# Side-chain changes in an antibody Fv designed against a DUF357 protein

A lone histidine sits among the aromatic, aliphatic and charged side chains of a helical surface on the target, a DUF357 domain-containing protein from a Candidatus Aenigmatarchaeota archaeon. The binder is an antibody Fv directed at this surface. All structures and outcomes here are computed predictions, with no laboratory measurement behind them.

Target sequence: MSTEEKLREEIKKWMKRLEEAVEKTRALNNKGGEFLANIKAYQSDSLHFYQKGDLIRSFEALIWAWAYLEIGKDIGILG

Starting Fv: VH: QVQLQESGPGLVEPSGTLSLTCAVSGGSISSRDYLTWVRQTPGTGLEWIGEIDSDGNTIYNPSLKSRVTISVDKSKNQFSLKLSSVIAADTAAYYCARHSSDNYLETYWGQGTLVTVSS VL: DIQMTQSPSSLSASVGDRVSITCRASQNIYDNLNWYQQKPGKAPKLLINALGFLGSGVPSRVSGSGSGTDFTLTISSLQSEDFATYYCQQSNEDSWTFGQGTKVEIK

Co-folded model of the target and the binder:
Amino acid sequence: MSTEEKLREEIKKWMKRLEEAVEKTRALNNKGGEFLANIKAYQSDSLHFYQKGDLIRSFEALIWAWAYLEIGKDIGILG
Amino acid sequence: QVQLQESGPGLVEPSGTLSLTCAVSGGSISSRDYLTWVRQTPGTGLEWIGEIDSDGNTIYNPSLKSRVTISVDKSKNQFSLKLSSVIAADTAAYYCARHSSDNYLETYWGQGTLVTVSS
Amino acid sequence: DIQMTQSPSSLSASVGDRVSITCRASQNIYDNLNWYQQKPGKAPKLLINALGFLGSGVPSRVSGSGSGTDFTLTISSLQSEDFATYYCQQSNEDSWTFGQGTKVEIK
Repeated sequence: MSTEEKLREEIKKWMKRLEEAVEKTRALNNKGGEFLANIKAYQSDSLHFYQKGDLIRSFEALIWAWAYLEIGKDIGILG
Repeated sequence: QVQLQESGPGLVEPSGTLSLTCAVSGGSISSRDYLTWVRQTPGTGLEWIGEIDSDGNTIYNPSLKSRVTISVDKSKNQFSLKLSSVIAADTAAYYCARHSSDNYLETYWGQGTLVTVSS
Repeated sequence: DIQMTQSPSSLSASVGDRVSITCRASQNIYDNLNWYQQKPGKAPKLLINALGFLGSGVPSRVSGSGSGTDFTLTISSLQSEDFATYYCQQSNEDSWTFGQGTKVEIK
């Protein structure tokens, strides 16, 4: 399996898991709201680059979205 | 909720310029949005015209590129389409669309506006 | 440019039927394909995006499959609100193209 094929599979897998996690997430304060808006923007960026074939930028956006989600939950501004 | 509405003349003379504006309400055009024009001609399906990002970078359908200009005005929360040197085949329903950073599982569309090219 | 060819151009079906619509790309587009539904007098509605995810409010009876050049939209149990025209749209490069559409009619 080529690196490109692996990357396509990883993006789809983790975008799906991210979509499910975001659906269950709510902002606990104003800063949480800013984090959630940024997460959604990174989801949109990931799709945008994916459909243009820019898998590196697509995966980068996906990682940022996940990082904001996990950090926001860890510091208690997302629930 | 975000809404899009096309406006402009419904009748354009041959060789003239088709000019449409899409007004966005219920939310601002953001730096991460992509704004799109699509048309649907009688007897044919959907045809992509082009897209513009909030910084003004454009990508156009190659078959229309020589005649099309898409622009964005963030201060008015609007984007526009101009198609020059129109012919009868440009008669279509014209739709604007927004691929927004706030919901990537959704594309927001205008209701469409019919533009007729006739003498 | 990449040409998208749908088949059939129309079909008749009854509520409860399983229907399938195919879309063929003139060259490899990997999995970069969107599906749209359009009812008369309405704007198109996103059904499935290029990641293979259902659009907002799209029921799970709608699914997509395929990669490369051959793609299929399937509705597993047709409902009355599913009678519409369906379009595929490739997004692989900077030049987007739509298929010619498939009209799904009540039998």

Numbering runs sequentially along each chain and follows no antibody scheme. Binder residues are marked VH or VL, and unmarked residues belong to the target. Each step is compared with the parent sequence, the best design up to that point.

## VH Y104F + VL Y30K

VH Y104, in CDR-H3, packs against M15, Q43, S44 and L47, while VL Y30, in CDR-L1, rests on R8. The variant is predicted to bind more tightly than the parent sequence, and both changes are carried forward.

VH F104 keeps the tyrosine's contacts and adds E19, which VL F53 now also reaches. VL K30 lies against R8 despite their like charges. A ring without a hydroxyl may better suit the nonpolar M15 and L47, but the two contributions cannot be separated.

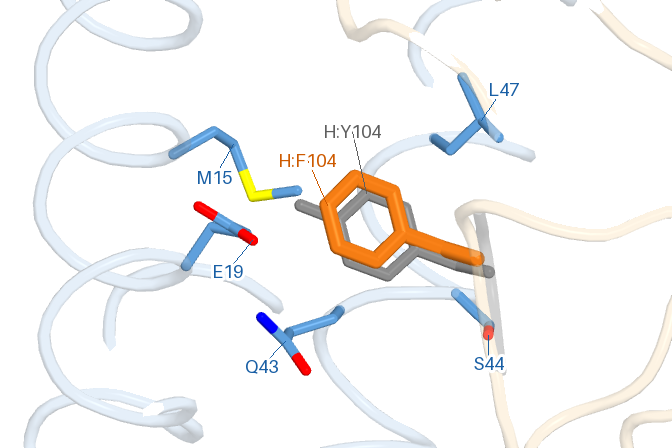
VH Y104F beside M15, E19, Q43, S44 and L47, with the old side chain gray, the new one orange and target residues blue. Here and below, any dashes link polar atoms that lie close in one sampled model; the text follows the consensus of the predictions, so the two can differ.

## VH S100I + VH F104V

In CDR-H3, VH S100 makes a backbone hydrogen bond to S44, and VH F104 covers the patch around M15 and L47. Set against the parent sequence, the variant is far inferior in predicted binding.

The model cannot place it reliably. Valine may be too short to replace the ring, or isoleucine may crowd the loop near S44.

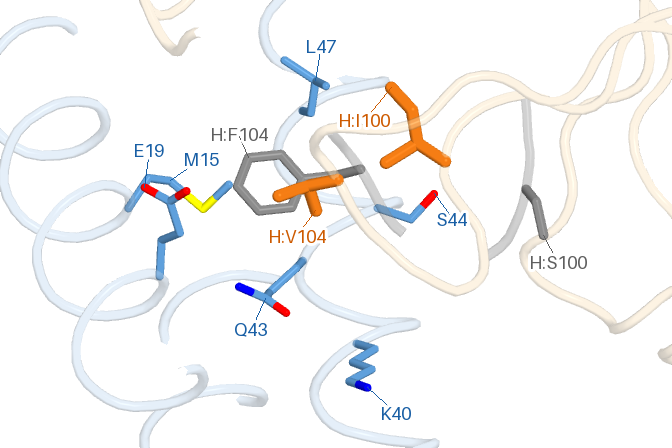
VH F104V + VH S100I with M15, E19, K40, Q43, S44 and L47.

## VH F104I + VL D31E

VH F104 spans M15 to L47, and VL D31, in CDR-L1, forms salt bridges with R8 and K12 and hydrogen-bonds to Y50. With these changes, predicted binding suffers heavily.

VH I104 retains Q43, S44 and L47 but loses M15 and E19. VL E31 keeps its bonds to K12 and Y50 but not R8. Shape and reach therefore seem to matter even when hydrophobicity and charge are conserved.

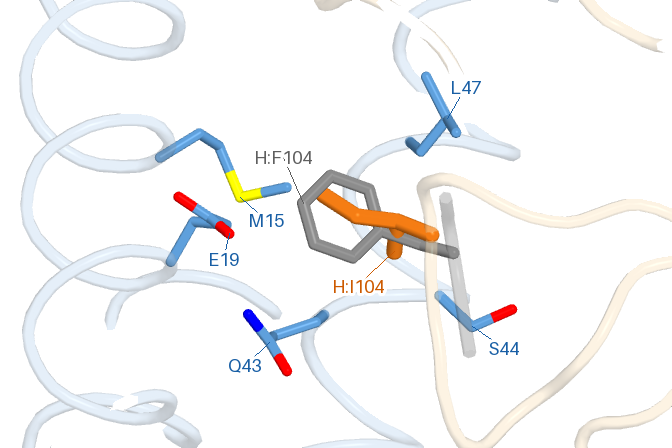
VH F104I with M15, E19, Q43, S44 and L47.

## VH F104Q + VL F53N

VH F104 and VL F53, in CDR-L2, both pack on M15 and E19, and VL F53 also meets K16. With amides at both positions, the Fv is expected to bind far less tightly.

No dependable binding arrangement emerges. Removing both rings plausibly deprives M15 of much of its nonpolar cover.

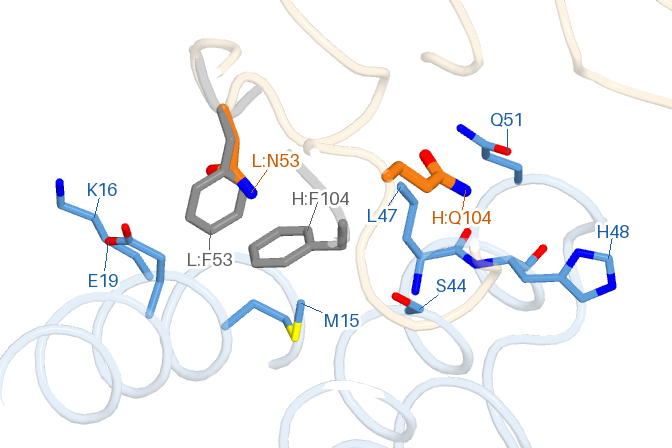
VH F104Q + VL F53N laid onto the earlier design's pose, with M15, K16, E19, S44, L47, H48 and Q51.

## VH N103D

VH N103, in CDR-H3, has no consistent contact with the target. Our model estimates that the change leaves binding about the same, and the parent sequence stands.

VH D103 only grazes S44, so its charge probably has little to interact with.

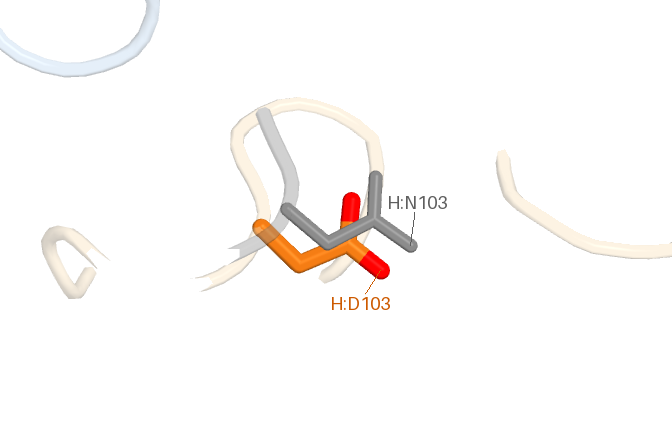
VH N103D, with no target residue close enough to be drawn.

## VH Y34H + VL L51D

VH Y34, in CDR-H1, packs on H48, and VL L51, in CDR-L2, lies against M15, L47 and Y50. When the changes are introduced, predicted binding declines sharply.

The modelled complex is too uncertain to interpret. A carboxylate among those largely nonpolar neighbors would be costly to desolvate, although the smaller ring beside H48 may also contribute.

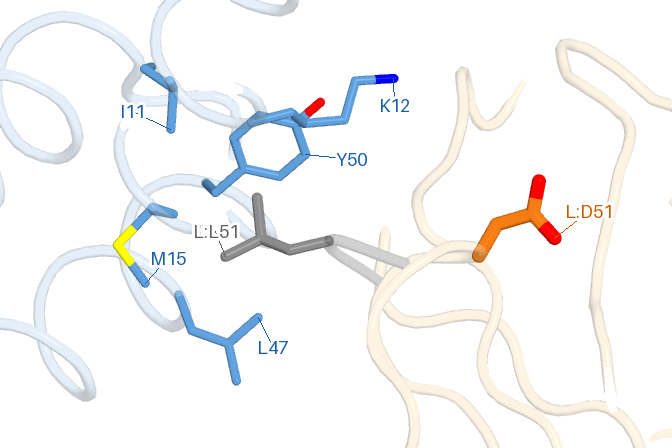
VL L51D laid onto the earlier design's pose, with I11, K12, M15, L47 and Y50.

## VL L51P + VL S91V

VL L51 contacts M15, L47 and Y50, while VL S91, in CDR-L3, touches Q51. The variant complex is predicted to be much weaker than that of the parent sequence.

VL P51 meets K12 and Y50 but leaves M15 and L47, and VL V91 stays on Q51. New contacts appear elsewhere, including a hydrogen bond from VH R32 to Y42. They apparently cannot offset the lost leucine packing or any strain from the proline or valine.

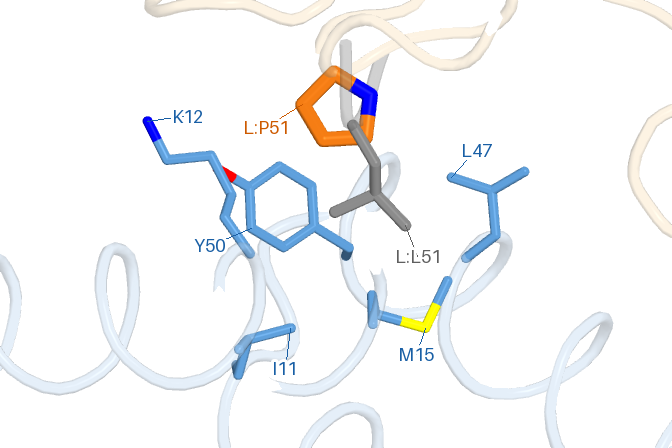
VL L51P with I11, K12, M15, L47 and Y50.

## VH L105D + VL F53L

VH L105, in CDR-H3, brushes E19, and VL F53 packs on M15, K16 and E19. Computed binding is far inferior to that of the parent sequence.

VH D105 brings a negative charge close to E19, while VL L53 keeps only M15 and K16. VL S91 gains a hydrogen bond to Q51, and VH R32 loses one to N38. Repulsion and reduced packing at E19 are both plausible causes.

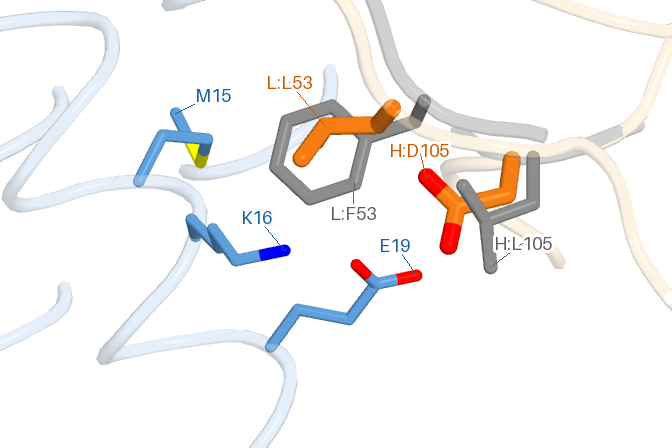
VL F53L + VH L105D with M15, K16 and E19.

## VH D102L + VL A50L

VH D102, in CDR-H3, has marginal contact with K40, and VL A50, in CDR-L2, sits against Q51. With the two leucines, predicted binding suffers severely.

The model finds no convincing placement. There may be no room for leucine beside Q51, though the lost aspartate could also matter.

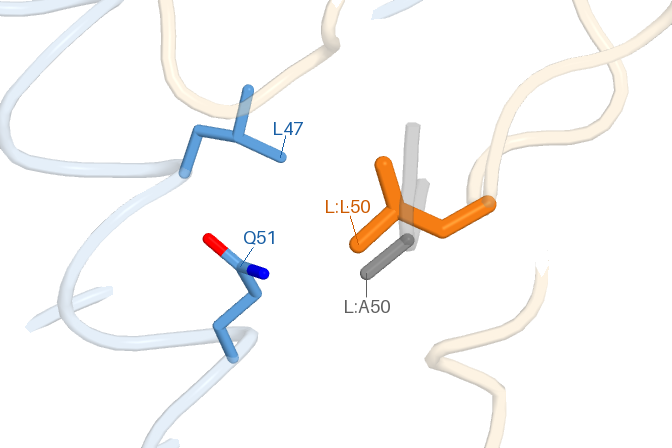
VL A50L with L47 and Q51.

## VH F104Y + VL L51E

VH F104 and VL L51 share M15 and L47 as packing partners. With the original tyrosine restored and the leucine replaced, the Fv is expected to bind far less tightly.

Its position on the target is unresolved. Because the starting design accommodates VH Y104, suspicion falls mainly on VL E51, which would put a charge on a nonpolar patch.

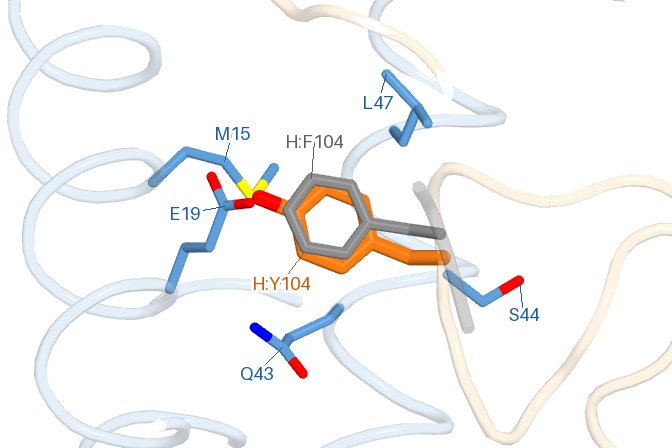
VH F104Y with M15, E19, Q43, S44 and L47.

## VH H99E

VH H99, in CDR-H3, makes no persistent contact with the target. Our model estimates that glutamate boosts binding, and the variant becomes the parent sequence.

VH E99 hydrogen-bonds to H48 and Q51, and VL N32 gains a hydrogen bond to R8. The gain belongs to this single change, probably because the carboxylate accepts hydrogen bonds from side chains that the histidine does not engage.

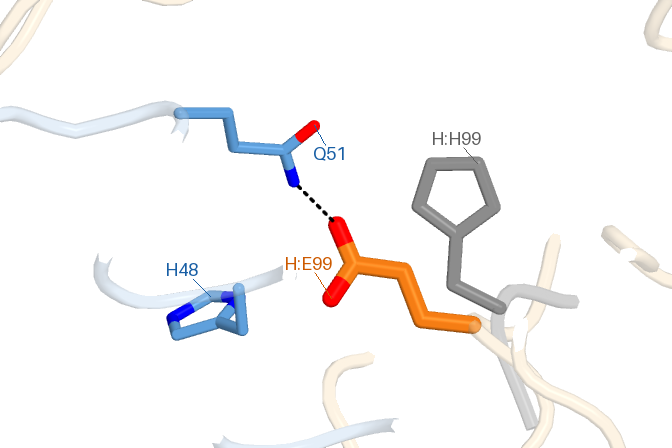
VH H99E with H48 and Q51.

## VL N32I + VL E93P

VL N32, in CDR-L1, hydrogen-bonds to R8 and packs on Q51, while VL E93, in CDR-L3, skims K52. When the changes are introduced, predicted binding improves, and both are carried forward.

VL I32 stays on Q51 without the bond to R8, and VL P93 remains peripheral. The contacts do not explain the gain, though nonpolar packing or a stiffer loop might.

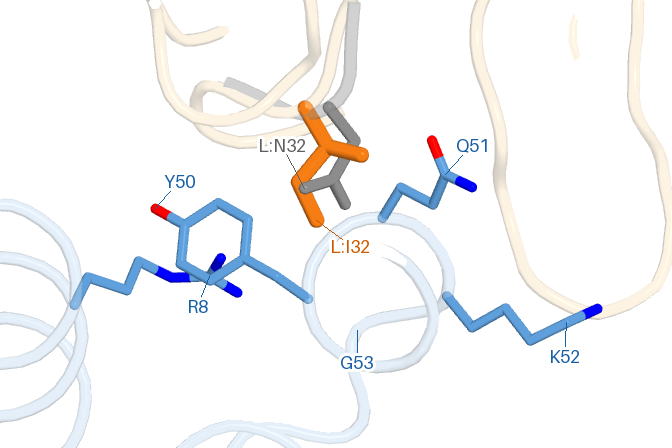
VL N32I with R8, Y50, Q51, K52 and G53.

## VH E51H + VH I59Y

In CDR-H2, VH E51 forms a salt bridge with K52, which VH I59 only grazes. The variant is predicted to bind about as tightly as the parent sequence, which is retained.

Neither new side chain engages the target steadily. VH R32 leaves N38, A41 and Y42 for a backbone hydrogen bond with H48, VH Y34 reaches K52, and VL N34 bonds to Q51. The salt bridge may be dispensable, or these shifts may compensate.

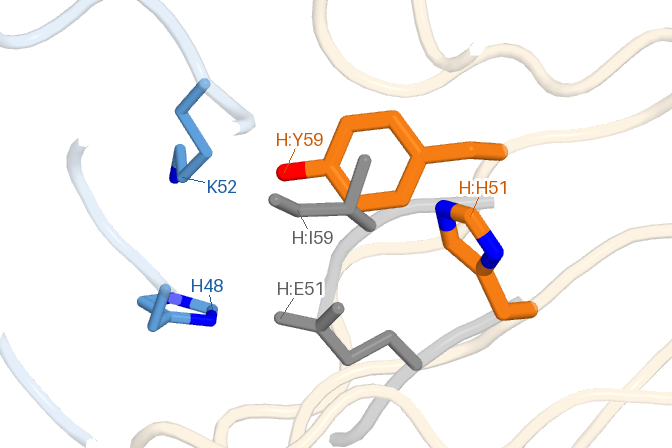
VH E51H + VH I59Y with H48 and K52.

## VH F104S

VH F104 packs on M15, E19, Q43, S44 and L47. Set against the parent sequence, the serine variant is far inferior in predicted binding.

VH S104 touches K40 and hydrogen-bonds to Q43, abandoning the rest of the patch. The backbone bonds from VH S100 to S44 and from VH S101 to A41 also disappear. This isolated change suggests that the ring both supplies packing and holds CDR-H3 in position.

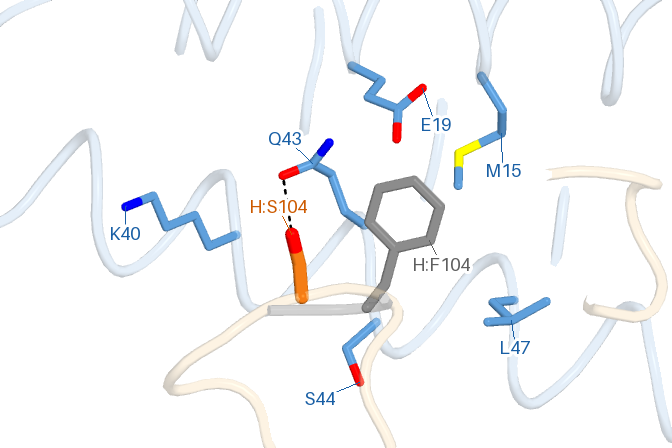
VH F104S with M15, E19, K40, Q43, S44 and L47.

## VL K30G + VL I32N

VL K30 by now forms a salt bridge with E4 while lying against R8, and VL I32 packs on Q51. With these changes, predicted binding suffers, and the parent sequence stands.

VL G30 loses E4 and scarcely reaches R8. VL N32 hydrogen-bonds to R8 and the Y50 backbone, and VL N34 bonds to Q51. These polar contacts apparently do not repay the loss of the lysine, the isoleucine or both.

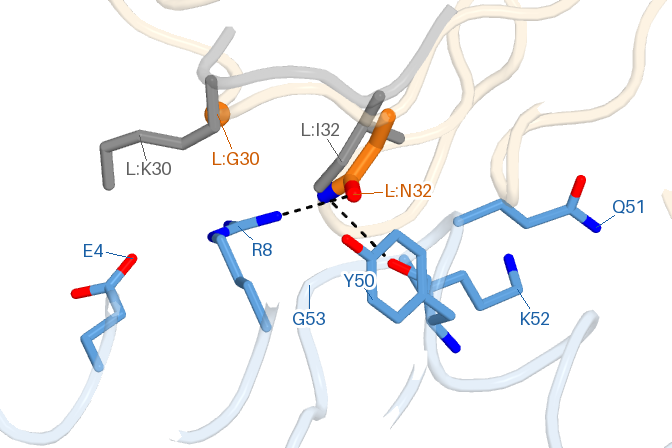
VL I32N + VL K30G with E4, R8, Y50, Q51, K52 and G53.

## VH Y34F + VL F53D

VH Y34 packs on H48, and VL F53 covers M15, K16 and E19. With both changes, the Fv is expected to bind far less tightly.

VH F34 preserves the H48 contact, whereas VL D53 loses the ring's packing and sets a like charge near E19. The aspartate is the likelier cause, though it is not tested alone.

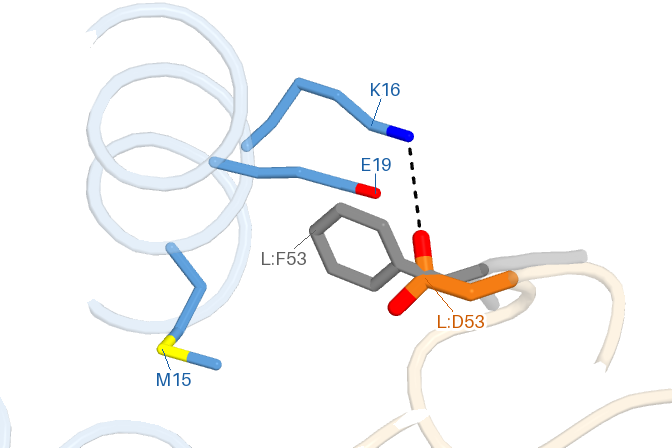
VL F53D with M15, K16 and E19.

## The final design

The best design carries VH H99E + VH Y104F + VL Y30K + VL N32I + VL E93P. It is predicted to bind far better than the starting Fv, with a confidently modelled interface.

Final Fv: VH: QVQLQESGPGLVEPSGTLSLTCAVSGGSISSRDYLTWVRQTPGTGLEWIGEIDSDGNTIYNPSLKSRVTISVDKSKNQFSLKLSSVIAADTAAYYCARESSDNFLETYWGQGTLVTVSS VL: DIQMTQSPSSLSASVGDRVSITCRASQNIKDILNWYQQKPGKAPKLLINALGFLGSGVPSRVSGSGSGTDFTLTISSLQSEDFATYYCQQSNPDSWTFGQGTKVEIK

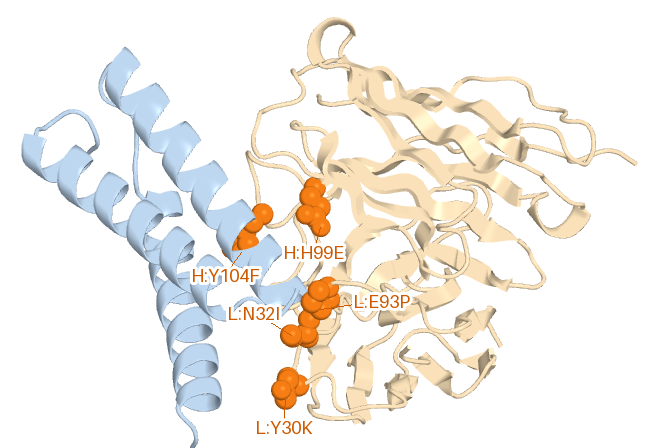
The final complex, with the target pale blue, the binder pale orange and side chains that differ from the start as orange spheres.

## What the predictions favor

The predictions favor large nonpolar side chains around M15 and L47: phenylalanine at VH 104 and VL 53, and leucine at VL 51. The evidence is most direct for VH 104, since the other two change only in pairs.

Around this core, they favor glutamate at VH 99 for H48 and Q51. The best design also pairs VL D31 with R8 and K12, VL K30 with E4, and VH R32 with D45, and sets VH Y34 on H48. VL I32 and VL P93 are favored as a pair, while VH 51, VH 59 and VH 103 tolerate the changes tried.

The features to avoid, by the same predictions, are small or polar replacements in the core, acidic side chains at VL 51 or near E19, and possibly added bulk at VH 100 or VL 50.